User: How can a binder grip a site where an exposed strand edge, an acidic side chain and greasy patches lie side by side? The target is the sulfur carrier protein TusA, and the binder is a nanobody.

Target: MTDFTPDAILDATGLNCPEPVMMLHQHVRNLAAGGLLKVIATDPSTRRDIPKFCNFLGHELLQQQEDAGTFLYWIRKKAD

Starting nanobody: QVQLQESGGGLVQAGGSLRLSCTTSGFSISGYSLSWFRQAPGEEREFVGAINARGGDTDYADSVKGRFTISRDNAKNTFYLQMNSLKTEDTAVYYCAAMEPLYIIYRGAEYYKYWGQGTQVTVSS

Structure prediction before any mutation:
Amino acid sequence: MTDFTPDAILDATGLNCPEPVMMLHQHVRNLAAGGLLKVIATDPSTRRDIPKFCNFLGHELLQQQEDAGTFLYWIRKKAD
Amino acid sequence: QVQLQESGGGLVQAGGSLRLSCTTSGFSISGYSLSWFRQAPGEEREFVGAINARGGDTDYADSVKGRFTISRDNAKNTFYLQMNSLKTEDTAVYYCAAMEPLYIIYRGAEYYKYWGQGTQVTVSS
């Protein structure tokens, strides 16, 4: 397991589509360029939607993990 | 008006323990994430740890992980920092801070709107 120290942690557990991605849009905007965001989610649709968000906006999905119904994502905000 | 007040600071020998409290008024802590920061003389404020508004997720700086524990008591509108195995490096003014977004913890002090006045912790050898 790669040990990424996040600049922010978004707790999206218990939330369902479209809320996790809506929150991701909102909170990634607040990060500095190159900032690292850890996302914790329970909606399986995030497995498709969060990589899609990152690809569309140019952010880097550094890692994604699944552990007993919990989904973890580490996102680096694109550079300026 | 949102107010935070730290208490519980003092002088303690290395290896000892202290528990800090942050009592809040003007809002229910159930709607806020709380973080602890500290500042030693001549240094910038350093993130210590945080607990989200949902009460289950905590995040700690590596320098305190395993030694410090954050908890909350919604009935008393109070957050706590339990500090164990204290080192002289832990000497600082400790601040509690709060922010409105329920779902996110930031490690940067610049993201927090509400701050206490600070409580001094001094760890002697």

Model: It has to replace the water around the polar groups while covering the nonpolar ones. Initially, its CDR3 loop pairs backbone to backbone with target Asp7, Ile9 and Asp11, and CDR2 lies beside the last two. Numbering is sequential along each chain, with no antibody scheme. All structures and outcomes here are computed rather than measured.

User: Does the binder mutation R54N improve or worsen binding?

Model: It worsens predicted binding. Arg54 in CDR2 forms a salt bridge with target Asp11 and hydrogen bonds to the backbone there and at Thr13. Asparagine is neutral and probably too short to substitute, though this candidate has no reliable modelled structure.

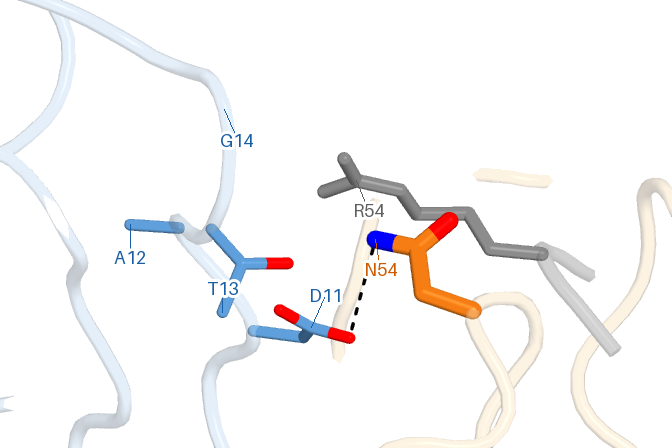
R54N near target Asp11 and Thr13, with the old side chain gray, the new one orange and target residues blue. These views use one predicted model apiece and draw its polar contacts as dashes; only those that persist from model to model count as bonds in the text.

User: Does Y103I loosen the binder's hold?

Model: Yes, the predicted hold is reduced. Tyr103 in CDR3 pairs its backbone with target Asp11 and rests against Met23. Isoleucine may lack the reach for that surface, but its placement is uncertain.

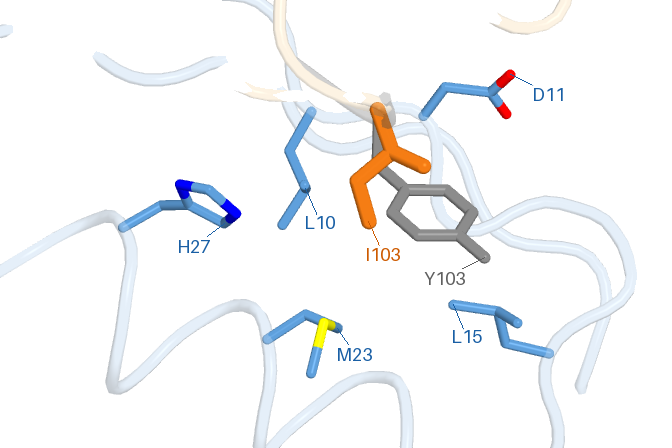
Y103I beside target Asp11, Leu15 and Met23.

User: How's binding affected by Y111L?

Model: Negatively, in the prediction. Tyr111 in CDR3 hydrogen bonds to the backbone of target Asn30. Leucine has neither the ring nor the hydroxyl, which may account for the loss, although its own contacts cannot be assigned.

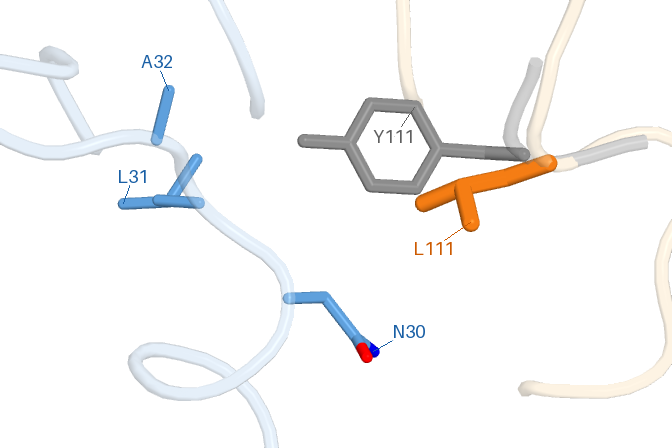
Y111L beside target Asn30, Leu31 and Ala32.

User: Does Y103R weaken binding?

Model: No, it is predicted to strengthen it, and this candidate becomes the running best. Arginine keeps the backbone pairing and the contact with target Met23. It adds a salt bridge to target Asp11, hydrogen bonds to the Asp11 and Thr13 backbone, and packing against Asp11 and Leu15. Binder Arg54 gives up its bonds to that backbone and bonds to the Thr13 side chain instead. A long hydrocarbon stem with a positive tip seems to suit a greasy surface bordering an acid.

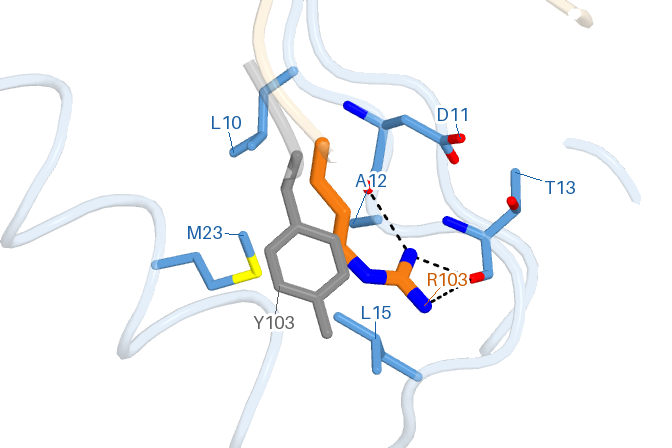
Y103R among target Asp11, Thr13, Leu15 and Met23.

User: What does I104N do to recognition of the target?

Model: Predicted recognition suffers badly. Ile104 in CDR3 nestles against target Ala8, Leu10 and His27, between strand and helix. No dependable arrangement emerges for asparagine, whose amide would probably shed water here without finding enough partners.

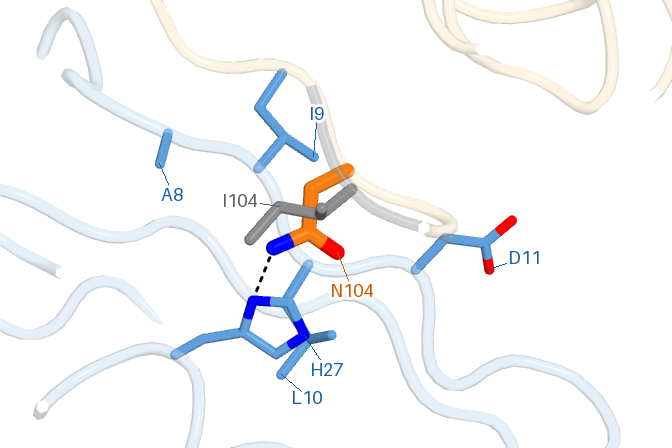
I104N facing target Ala8, Leu10 and His27.

User: Can you tell me whether D57S improves or worsens binding to the target?

Model: Neither; it looks neutral in the model, so Asp57 stays. This CDR2 residue sits near the like charge of target Asp11, whereas serine only grazes Asp11 and Ile40. Since removing the charge brings no clear gain, the repulsion may cost little.

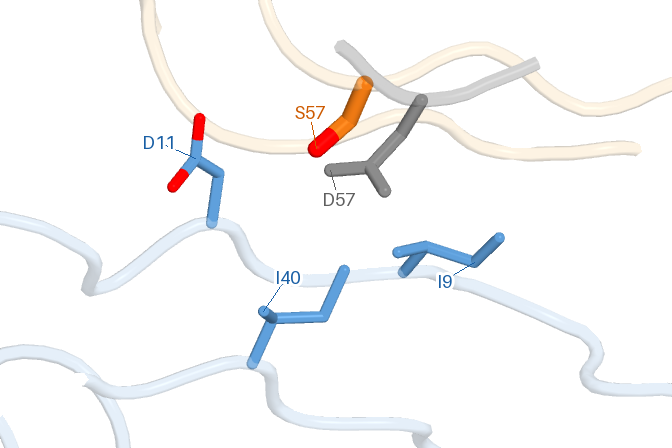
D57S near target Ile9, Asp11 and Ile40.

User: Does G56T reduce the hold on the target?

Model: No, the predicted hold becomes firmer, and G56T joins Y103R in the running best. Gly56 in CDR2 has no lasting target contact, while threonine hydrogen bonds to target Asp11. Binder Ile105 also gains packing against target Ile9. Giving the carboxylate another donor is a plausible source of the benefit.

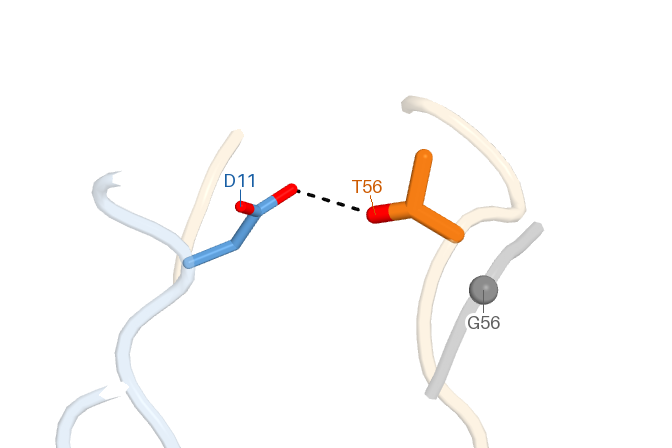
G56T beside target Asp11.

User: How does binding respond to D59T?

Model: Negatively, by the prediction. At this CDR2 position, both aspartate and threonine lean on target Ile9. Elsewhere, binder Ile105 loses its packing against that residue, while binder Tyr106 gains some against target Asn30. These shifts do not clearly explain the decline.

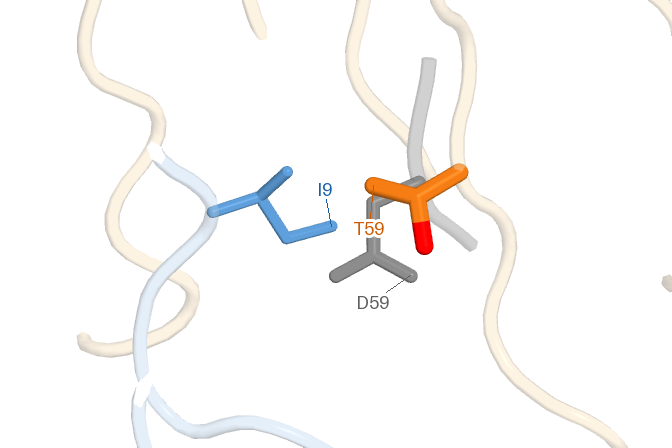
D59T beside target Ile9.

User: Is binding weaker with R54Q?

Model: Yes, it is predicted to be far weaker. The salt bridge to target Asp11 and the hydrogen bond to Thr13 disappear, and glutamine merely brushes Asp11. New packing between binder Asp57 and target Ile40 does not compensate. Polarity alone appears a poor substitute for arginine's charge and length.

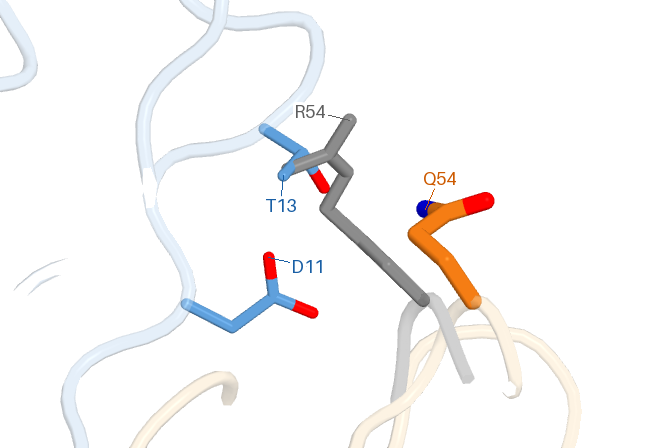
R54Q near target Asp11 and Thr13, with the old binder laid onto the new pose.

User: Does R103F lessen the binder's grip?

Model: Yes, the expected grip is greatly reduced. Phenylalanine cannot reproduce arginine's salt bridge to target Asp11 or its side-chain bonds to the target backbone. The resulting structure is uncertain, but alongside tyrosine and isoleucine, it suggests that nonpolar bulk is not enough here.

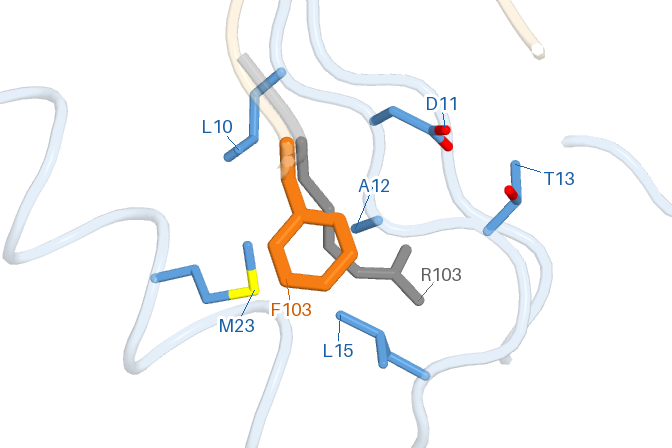
R103F among target Asp11, Thr13, Leu15 and Met23.

User: Can you tell me whether D59Y helps or harms binding?

Model: It harms predicted binding. Tyrosine keeps the contact with target Ile9 and reaches Ile40 too, but binder Thr56 loses its hydrogen bond to target Asp11. Both replacements for Asp59 cost a contact elsewhere, so aspartate may help the binder sit in a favorable position.

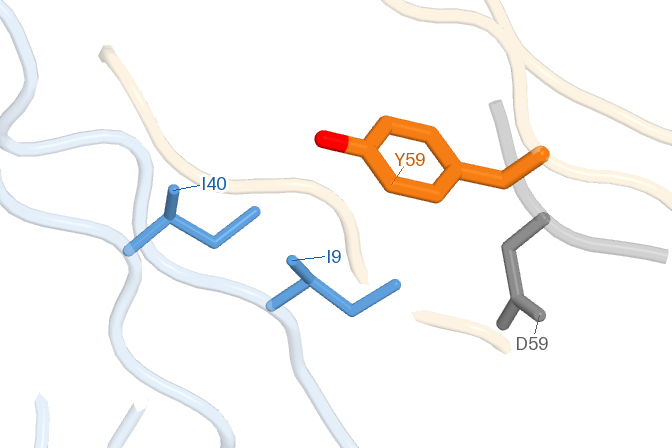
D59Y beside target Ile9 and Ile40.

User: Does P101D reduce how well the binder holds on?

Model: No, the modelled hold is firmer, and the running best now carries P101D too. Pro101 in CDR3 scarcely reaches target His27, whereas aspartate lies against it and forms a hydrogen bond. Binder Tyr111 loses its bond to the target Asn30 backbone. The gain could reflect the new contact or simply release from proline's backbone constraint.

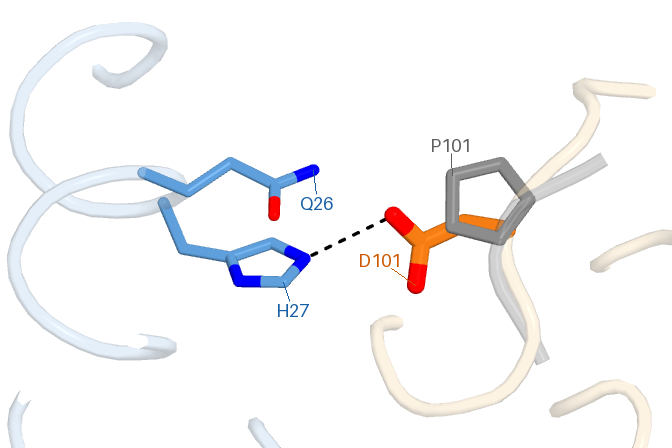
P101D near target Gln26 and His27.

User: How's binding affected by R54N in this running best?

Model: Negatively again, the model predicts. Asparagine makes only glancing contact with target Asp11, losing the salt bridge and the bond to Thr13. Binder Arg103 and Thr56 now engage the same acid, yet they apparently do not make Arg54 redundant.

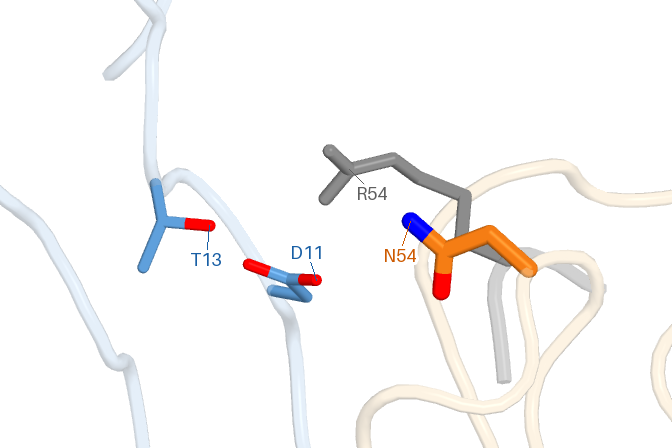
R54N beside target Asp11 and Thr13.

User: Does R54H weaken binding?

Model: Yes, it is expected to. Histidine keeps no stable target contact, where arginine engages both Asp11 and Thr13. It is shorter and mostly uncharged at neutral pH, so it probably shares the shortcomings of asparagine and glutamine.

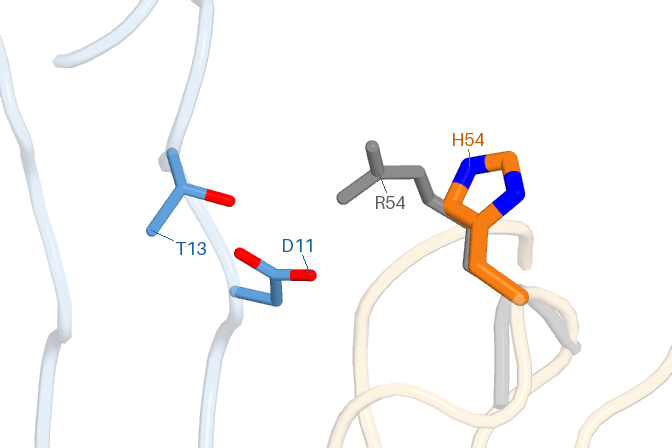
R54H beside target Asp11 and Thr13.

User: What is the effect of D101S on recognition?

Model: Predicted recognition is essentially the same, and Asp101 stays. Serine loses the hydrogen bond and packing with target His27, leaving only a faint touch. This suggests that the earlier gain owes more to replacing proline than to that particular bond.

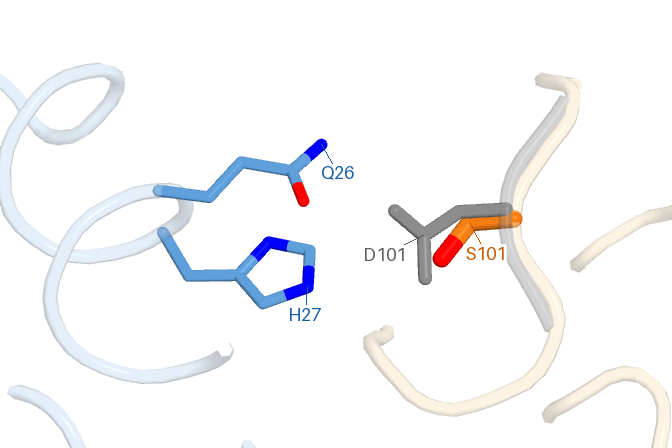
D101S near target Gln26 and His27.

User: Does R107T improve or worsen binding?

Model: It worsens computed binding. Threonine at this CDR3 position preserves the hydrogen bonds to the backbone of target Pro6 and Asp7, but loses arginine's contact with Thr5. Packing between binder Ile105 and target Ile9 also goes. The longer side chain may help seat this end of the paired segment.

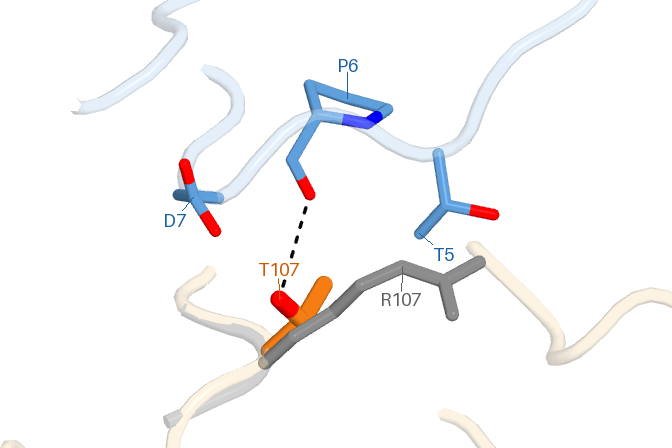
R107T alongside target Thr5, Pro6 and Asp7.

User: Does I104Y loosen the hold?

Model: Yes, the predicted hold drops sharply, and no trustworthy structure results. Isoleucine fits against target Ala8, Leu10 and His27, where tyrosine may be too bulky. Together with asparagine, this points to a need for both compact shape and nonpolar character.

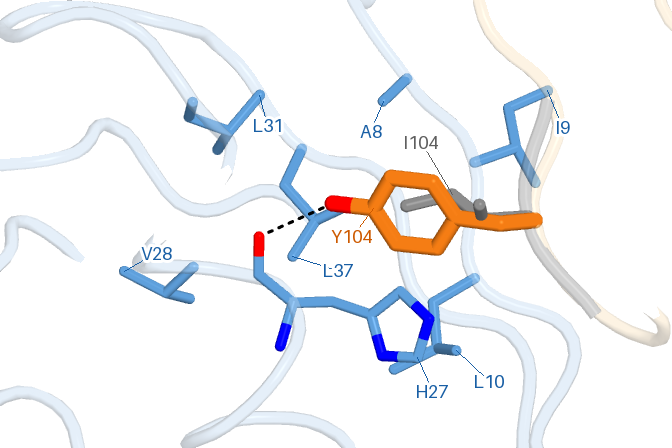
I104Y among target Ala8, Leu10, His27 and Leu31.

User: How's binding affected by T58W?

Model: It isn't, really, in the prediction, so Thr58 stays. Threonine and tryptophan both just skim target Ile9. This CDR2 side chain probably points away from the interface, where extra bulk changes little.

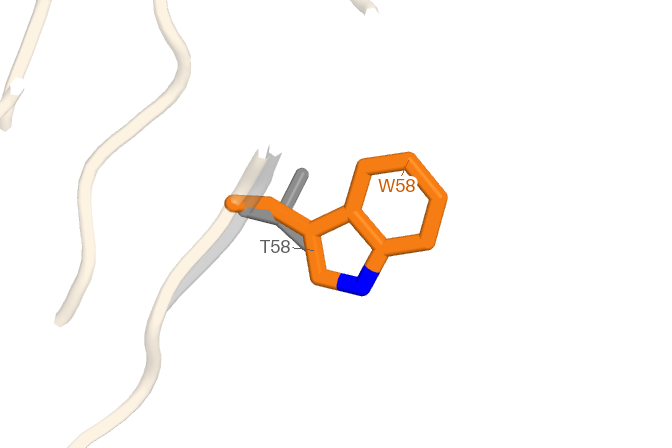
T58W, with no target residue close enough to be drawn.

User: Does Y111N weaken binding?

Model: Yes, according to the model. In the running best, Tyr111 rests on target Leu31 and bonds to the Ala32 backbone. Asparagine bonds to the target Asn30 backbone instead. Binder Tyr106 gains hydrogen bonds to target His27 and Asn30 and packing against the latter, but binder Asp101 and Arg107 lose their packing against target His27 and Thr5, respectively. The added bonds seem not to repay the loss of the ring.

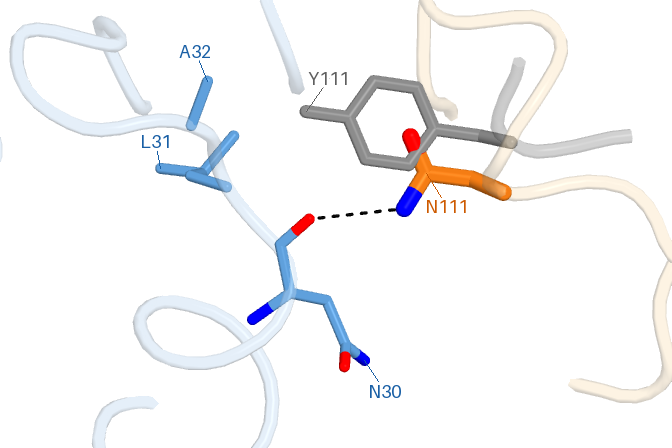
Y111N beside target Asn30, Leu31 and Ala32.

User: Which candidate is best overall?

Model: G56T+P101D+Y103R, which is predicted to bind far better than the start and has a confidently modelled interface.

Its sequence: QVQLQESGGGLVQAGGSLRLSCTTSGFSISGYSLSWFRQAPGEEREFVGAINARGTDTDYADSVKGRFTISRDNAKNTFYLQMNSLKTEDTAVYYCAAMEDLRIIYRGAEYYKYWGQGTQVTVSS

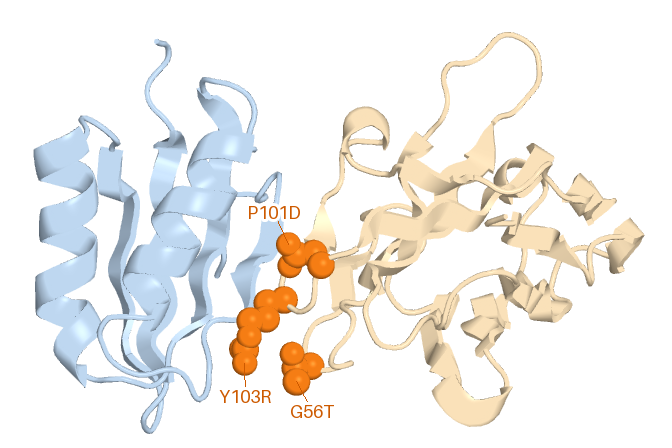
The whole final complex, with the target pale blue, the binder pale orange and the side chains of G56T+P101D+Y103R as orange spheres.

User: What does this target want from a binder?

Model: The predictions favor a CDR3 backbone paired with target Asp7, Ile9 and Asp11, and a cluster of donors around that last acid: arginines at binder positions 54 and 103, and threonine at 56. For packing, they favor compact, nonpolar Ile104 between the target's strand and helix, aromatic Tyr111 against target Leu31, and long Arg107 beside target Thr5. Binder position 59 does best as aspartate, while 101 accepts aspartate or serine in place of proline. Positions 57 and 58 tolerate the mutations tried.

They disfavor shorter or neutral replacements for those arginines, a polar or oversized residue at 104, and removal of the ring at 111. An added contact is not necessarily a predicted gain, especially when it comes at the cost of an existing one.